The target is a bacterial Roadblock/LAMTOR2 domain-containing protein.

Target sequence: MLETLDRLKSSSGVLAVILTDLDGAILYTASDMDIAPPLVRGMILSFAGYMQQIVTQLDMGKLTEVDVETTTGRIMVVRTKDSVLSILTTRQSNLGIIRIAMGRALKDLSESA

Starting antibody Fv, with heavy (HC) and light (LC) chains each numbered sequentially: VH: QVQLQESGAEVMKPGASVKISCKATGYTFTIHQMEWMKQRPGGGLEYIGEINPLNGIKYYNEKFKGKATFTADTSSNTAYMQLSSLTSEDSAVYYCARFTLSGLYWGQGTTLTVSS VL: DIELTQSPATLSVTPGDSVSLSCRASQSIRKFLHWYQQKSHEPPRLLIKYASTLESGIPSRFSGSGSGTDFTLSINSVETEDFGMYFCGQFYELPLTFGGGTKLEIK

Predicted structure:
Amino acid sequence: MLETLDRLKSSSGVLAVILTDLDGAILYTASDMDIAPPLVRGMILSFAGYMQQIVTQLDMGKLTEVDVETTTGRIMVVRTKDSVLSILTTRQSNLGIIRIAMGRALKDLSESA
Amino acid sequence: QVQLQESGAEVMKPGASVKISCKATGYTFTIHQMEWMKQRPGGGLEYIGEINPLNGIKYYNEKFKGKATFTADTSSNTAYMQLSSLTSEDSAVYYCARFTLSGLYWGQGTTLTVSS
Amino acid sequence: DIELTQSPATLSVTPGDSVSLSCRASQSIRKFLHWYQQKSHEPPRLLIKYASTLESGIPSRFSGSGSGTDFTLSINSVETEDFGMYFCGQFYELPLTFGGGTKLEIK
């Protein structure tokens, strides 16, 4: 499981990989960003929480995935059965390669549950 | 003018529980995680943990699991830390601090004395 | 947990002296280290953020350097108001941890 997340982080253009349980406990963190990893985690969890509030108030069920594109990069958040996987990338990252690596990480998380 | 105002000094007996408050003013309470620290006589600082006031997500230093419990009340912009089953080793100054991109900004501290 | 080792434990100086305080991390924390000053009966006060950036309102006689595992706080020409405790804190990973402190006292 850790090797799969390490491979995901090593993918070209991946700036950060953060895995938490549903209560926000850190299960894995790796980041190249100039912002401290605990702060990046905190900002991502706050963002996901706010999005879940909107989804709930609009009666749209549970948040499963957020994909945000910016002028300089992407933020991808995926909720599994028992965890939240967050990935930050540059704009120039190869999304196909990242999605393959992400799919392997999500499969491994599913089999460990 | 950002302020973190902690509750006043407490004197407690062993076995009791205490709830320390940290009221935030001058900024949007939910944008920063609230950190809690312990400082015993002699100056050593220990990190207790944190709460995200927006969603209630918490992190506890393993040393304080079962001792400390965090809550936050967004209607009053106040974070709380409860300490249970007090012993003399809990006698210390307790700080709240907001964790910003520019660092930690601390409250004035709450002195807790546990004595029989 | 990441351990921060500060040295010396106590530094006795005369106003006007220049001093350096050391903080050593048990593993690389890149630049994610803050320096704090604490006077008696006061909360800690942020001096230097991200190892080397001076906090607004802090006199320019304070400076910080280092990255990775070895960090230094320098005070050029110590003034009487500078006496007190100094400690480093890392914010690279949870749990946040702090050094044991250096007491700067008048000789």

All structures and binding outcomes here are computed predictions, not measurements.

## LC F32Y

LC F32, in CDR-L1, lies against target D34, I35, A36 and P37, where a loop enters a helix. Changing it to tyrosine is a predicted setback for binding. The variant has no reliable pose, but this largely nonpolar patch may have no place for an added hydroxyl.

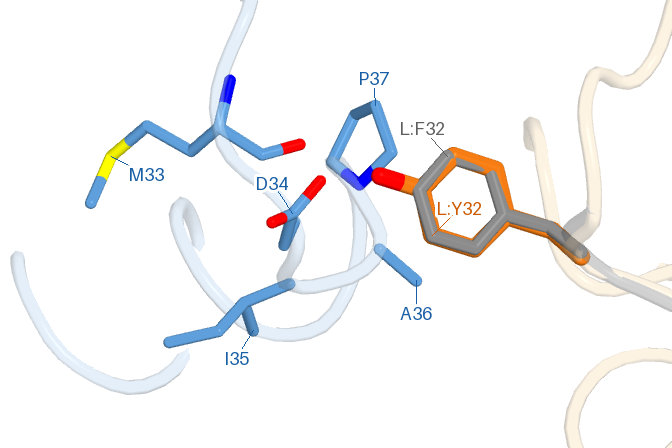
LC F32Y laid onto the earlier pose near target M33 to P37, with the old side chain gray, the new one orange and target residues blue. Each close-up shows one of several predicted models, with close polar atoms joined by dashes; the description keeps to bonds found in a majority of the models.

## HC L101P

HC L101, in CDR-H3, rests on target I35. The binder bearing L101P is predicted to outperform the starting design, and the change is kept. Proline only grazes target L39, and HC N55 loses a hydrogen bond to the target's L45 backbone. The contacts do not explain the gain, though proline may stiffen the loop in a useful shape.

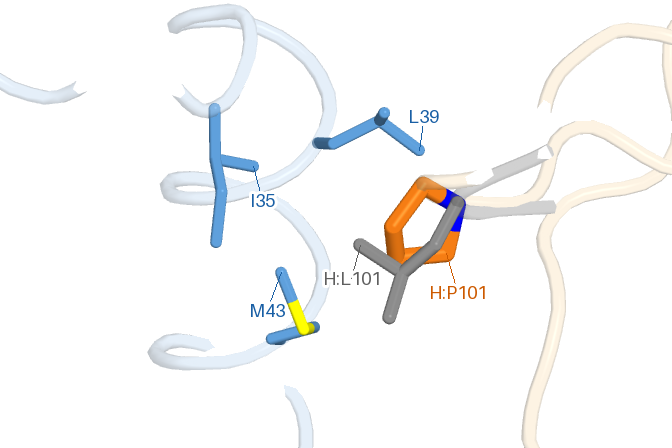
HC L101P with target I35, L39 and M43.

## LC F32K

Lysine replaces the LC F32 ring that covers target D34 to P37. This is predicted to destabilize the complex severely. No dependable pose emerges. Although target D34 offers an opposite charge, a flexible, charged chain is probably a poor substitute for a flat nonpolar face.

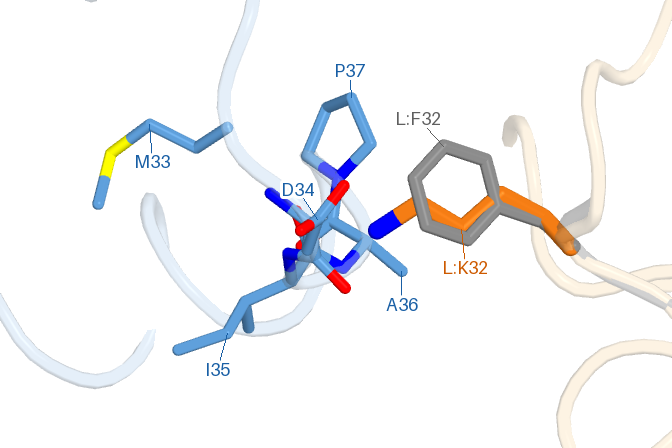
LC F32K laid onto the earlier pose near target M33 to P37.

## HC F99V

HC F99, in CDR-H3, leans on target L39. The F99V variant is predicted to be about equivalent to the best design so far and is not adopted. Valine still reaches L39, suggesting that this contact needs no ring. New contacts elsewhere, with target M43, G49 and Y50, bring no net benefit.

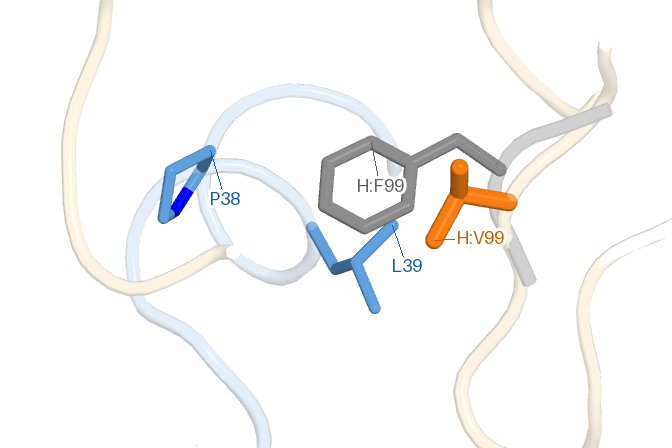
HC F99V with target P38 and L39.

## LC F32L

When leucine replaces LC F32 against target D34 to P37, binding is expected to weaken sharply. The model finds no convincing placement for this variant. Leucine is nonpolar but branched, so hydrophobicity alone appears insufficient: the ring's shape seems to matter.

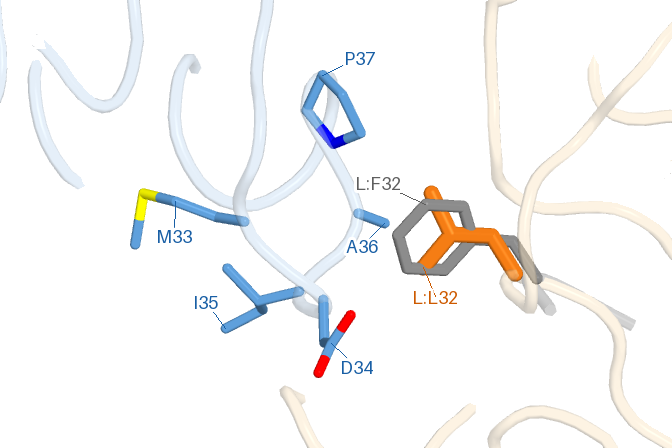
LC F32L with target M33 to P37.

## LC F32W

LC F32W puts a larger aromatic group in place of the phenylalanine on target D34 to P37. It makes the antibody bind worse in the prediction, and the pose is uncertain. Like tyrosine, tryptophan costs less than leucine or lysine, which suggests a preference for a ring with little tolerance for extra bulk.

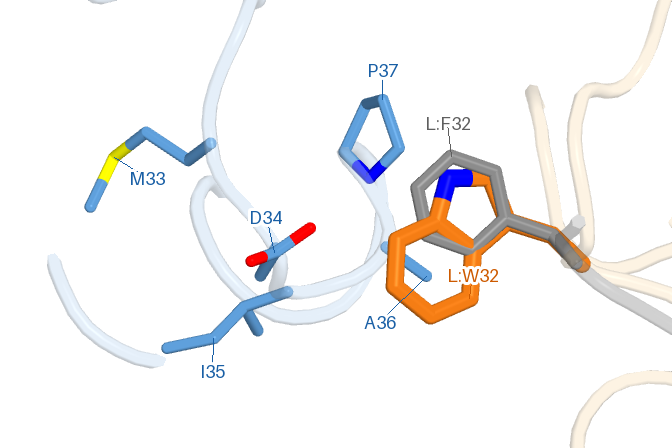
LC F32W with target M33 to P37.

## HC L54E and LC F91Y

HC L54, in CDR-H2, touches target S46, and LC F91, in CDR-L3, touches target A36. Introduced together, L54E and F91Y set predicted binding back. Both contacts survive, and HC P101 settles against target L39. Each change adds polarity to a nonpolar side chain and may make it costlier to bury, but their effects cannot be separated.

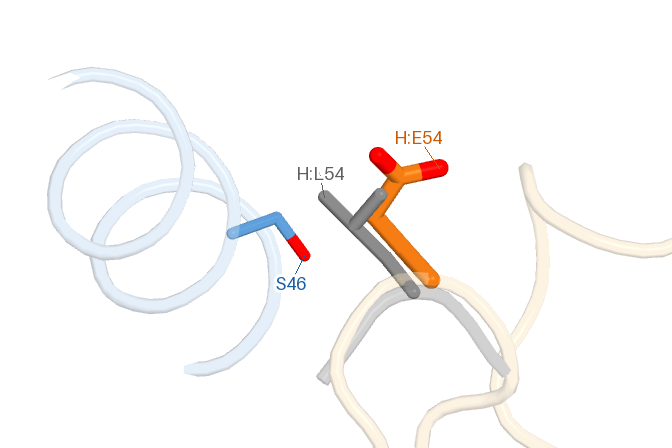
HC L54E with target S46.

## HC N52H and HC P101V

HC N52, in CDR-H2, hydrogen-bonds to target S46, while HC P101 brushes target L39. The binder bearing N52H and P101V is predicted to perform like the best design so far, which stays in place. Histidine trades the S46 bond for one to target R41 and lies against G42. Valine meets target I35 and L39, and HC N55 regains its backbone bond. The added contacts yield no clear advantage, and the two changes could be offsetting each other.

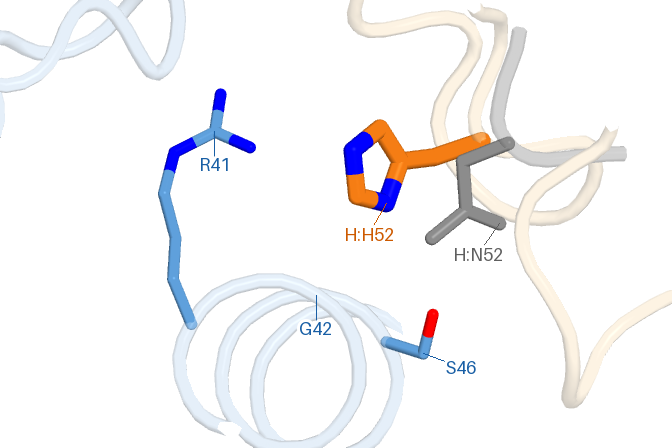
HC N52H with target R41, G42 and S46.

## LC F32K and LC Y50H

LC F32K replaces the ring on target D34 to P37, while LC Y50H alters a CDR-L2 residue that skims target D34, I35, A36 and L39. The pair strongly destabilizes the modelled complex. No trustworthy pose remains. F32K alone is similarly damaging, so little can be learned about the histidine beyond its failure to compensate.

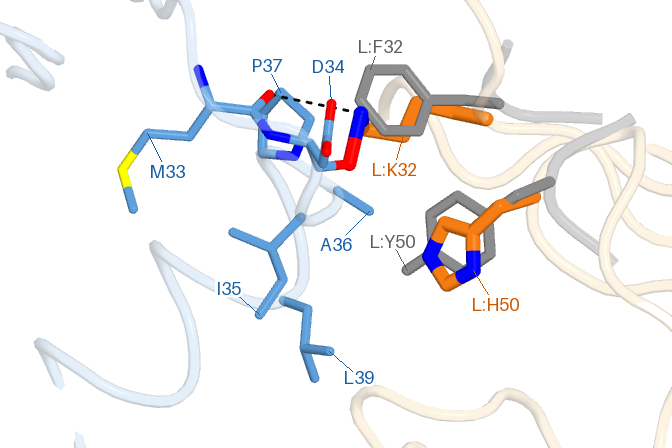
LC F32K and LC Y50H with target M33 to P37 and L39.

## HC Q33V and LC F32Y

HC Q33, in CDR-H1, lightly touches target P38, L39, R41 and G42, and LC F32 covers the adjoining loop. The variant with Q33V and F32Y is predicted to be a greatly impaired binder. Its placement is unresolved. The loss exceeds the earlier one from F32Y alone, hinting that the valine also does harm.

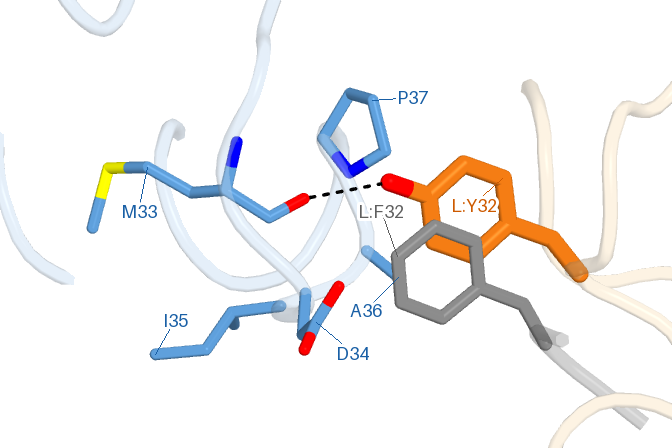
LC F32Y with target M33 to P37.

## HC N55Q

HC N55, in CDR-H2, now makes only glancing contact with target L45 and S46. When N55Q is applied, binding is expected to strengthen, and the change is carried forward. Glutamine hydrogen-bonds to the L45 backbone and rests on target G49, probably because its extra methylene lets the amide reach the helix.

Elsewhere, HC T30 gains hydrogen bonds to target S46 and Y50, and HC Q33 closes onto target G42. LC R30 loses a bond to the target's D32 backbone.

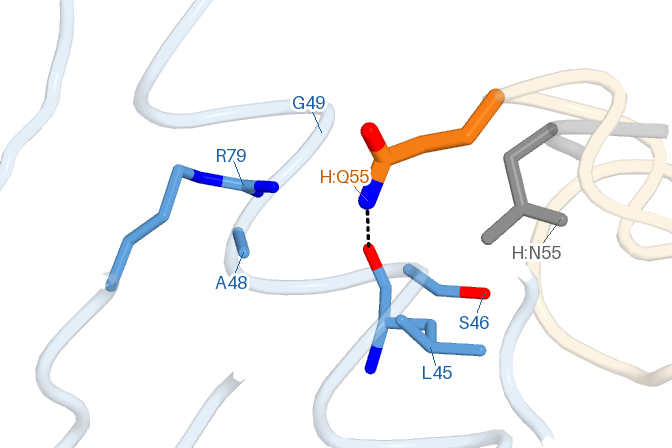
HC N55Q with target L45, S46, A48, G49 and R79.

## HC T100S

HC T100, in CDR-H3, has only marginal contact with target L39. T100S makes the antibody bind better in the prediction and is retained. Serine is just as marginal, but the HC I31 backbone gains a hydrogen bond to target S46, and HC I57 reaches target G24. The benefit seems indirect, perhaps because losing a methyl group lets the loops settle differently.

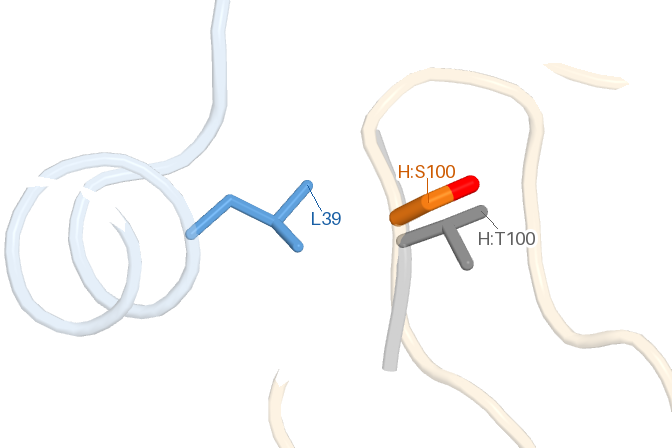
HC T100S with target L39.

## HC H32Y and HC F99L

HC H32, in CDR-H1, sits against target M43, and HC F99 against target L39. Introduced together, H32Y and F99L improve predicted binding, and both are kept. The new residues hold the same partners, and HC P101 now presses on L39 too. Tyrosine may cover the methionine better, or leucine may leave room for the proline, but neither change can be credited alone.

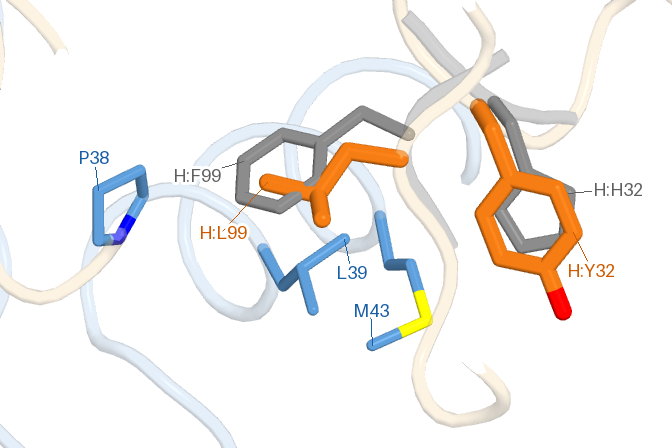
HC H32Y and HC F99L with target P38, L39 and M43.

## HC T28I

HC T28, in CDR-H1, just reaches target Y50. The binder bearing T28I is expected to perform about like the best design so far, so threonine stays. Isoleucine makes equally faint contact, and is probably too peripheral to bury its extra nonpolar surface.

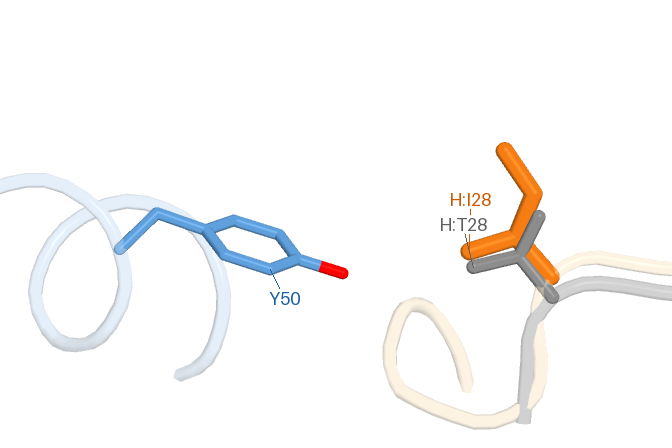
HC T28I with target Y50.

## HC Q33V

HC Q33 now rests on target G42. Changing it alone to valine is predicted to destabilize the complex greatly. The model offers no firm pose. Glycine leaves the helix surface open, and a long glutamine may fill that space where a short, branched valine cannot. This agrees with the earlier paired variant.

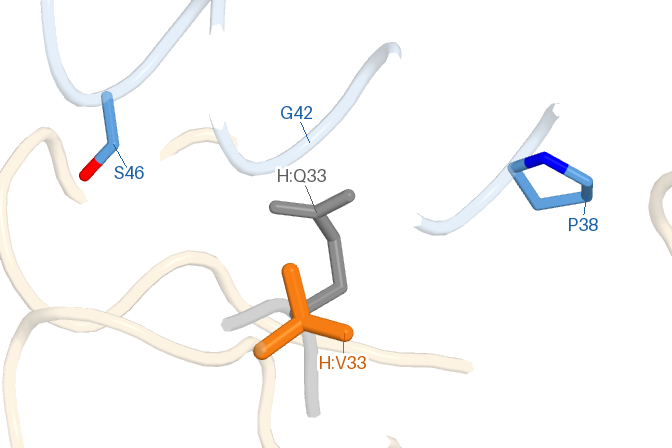
HC Q33V with target P38, G42 and S46.

## LC Y50R

LC Y50 lies at the fringe of target D34 and L39. The Y50R variant is a roughly equivalent binder by prediction and is not taken forward. Arginine only brushes D34 and forms no salt bridge, so a nearby opposite charge seems to offer little without suitable geometry.

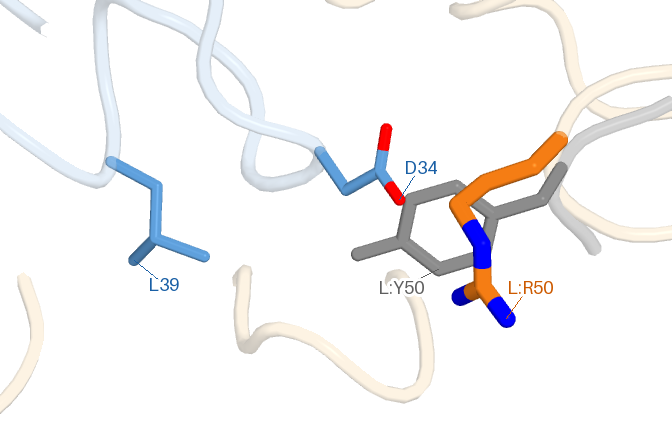
LC Y50R with target D34 and L39.

## HC I31G and LC F32E

HC I31, in CDR-H1, hydrogen-bonds through its backbone to target S46, and LC F32 lies on target D34, I35 and A36. When I31G and F32E are applied, binding is expected to weaken drastically. No credible pose is found. Glutamate removes the ring and brings a like charge near D34, while glycine may loosen its own loop. The history of LC F32 points to the glutamate, but neither change is tested alone.

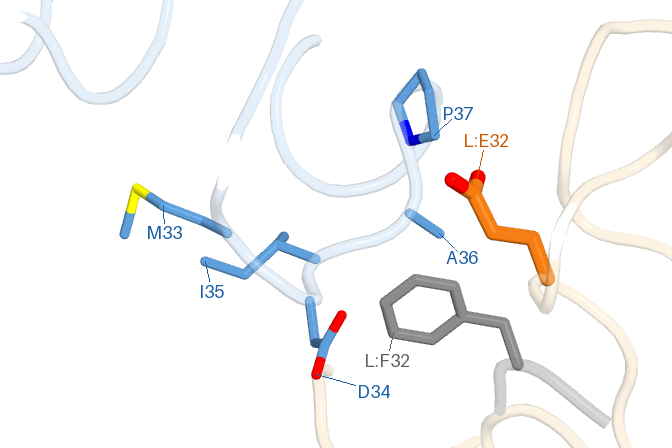
LC F32E with target M33 to P37.

## LC R30Y

LC R30, in CDR-L1, hydrogen-bonds to the backbone of target S31 and M33. R30Y makes predicted binding worse and is set aside. Tyrosine holds no lasting contact with the target, probably because it lacks arginine's flexible reach and multiple donors for backbone carbonyls.

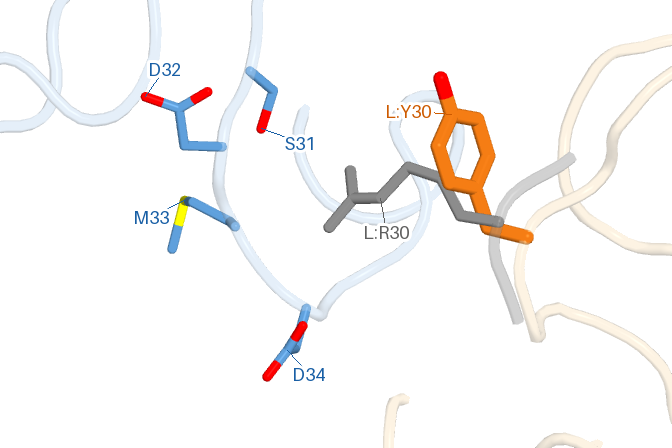
LC R30Y with target S31, D32, M33 and D34.

## What the predictions favor

The best design overall carries HC H32Y, N55Q, F99L, T100S and L101P, with the LC unchanged. Its predicted binding is far better than that of the starting design, though the modelled interface is only moderately certain.

Final sequences: VH: QVQLQESGAEVMKPGASVKISCKATGYTFTIYQMEWMKQRPGGGLEYIGEINPLQGIKYYNEKFKGKATFTADTSSNTAYMQLSSLTSEDSAVYYCARLSPSGLYWGQGTTLTVSS VL: DIELTQSPATLSVTPGDSVSLSCRASQSIRKFLHWYQQKSHEPPRLLIKYASTLESGIPSRFSGSGSGTDFTLSINSVETEDFGMYFCGQFYELPLTFGGGTKLEIK

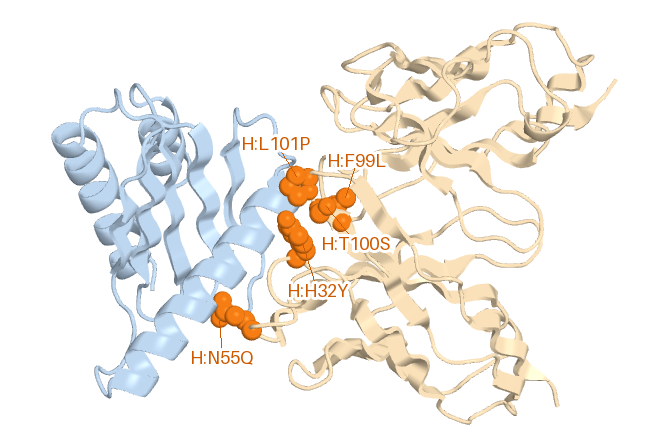
The whole final complex, with the target pale blue, the binder pale orange and side chains that differ from the start as orange spheres.

On the target's D34 to A36 loop, the predictions favor phenylalanine at LC 32, since every replacement tried fares worse. Just before that loop, they favor a long hydrogen-bond donor, LC R30, directed at the backbone of target S31 and M33.

Along the target helix, they favor glutamine at HC 33 against G42 and at HC 55 reaching the L45 backbone. Target L39 and M43 take nonpolar contact from HC Y32, L99 and P101, with a small serine preferred at HC 100. The model also retains a salt bridge from HC E50 to target R41, never tested by a change, and hydrogen bonds from HC T30, I31 and N52 to target S46.

The predictions argue against valine at HC 33, tyrosine at LC 30, and adding polarity at HC 54 and LC 91 together. The changes tried at the fringe, HC T28I and LC Y50R, offer no expected gain.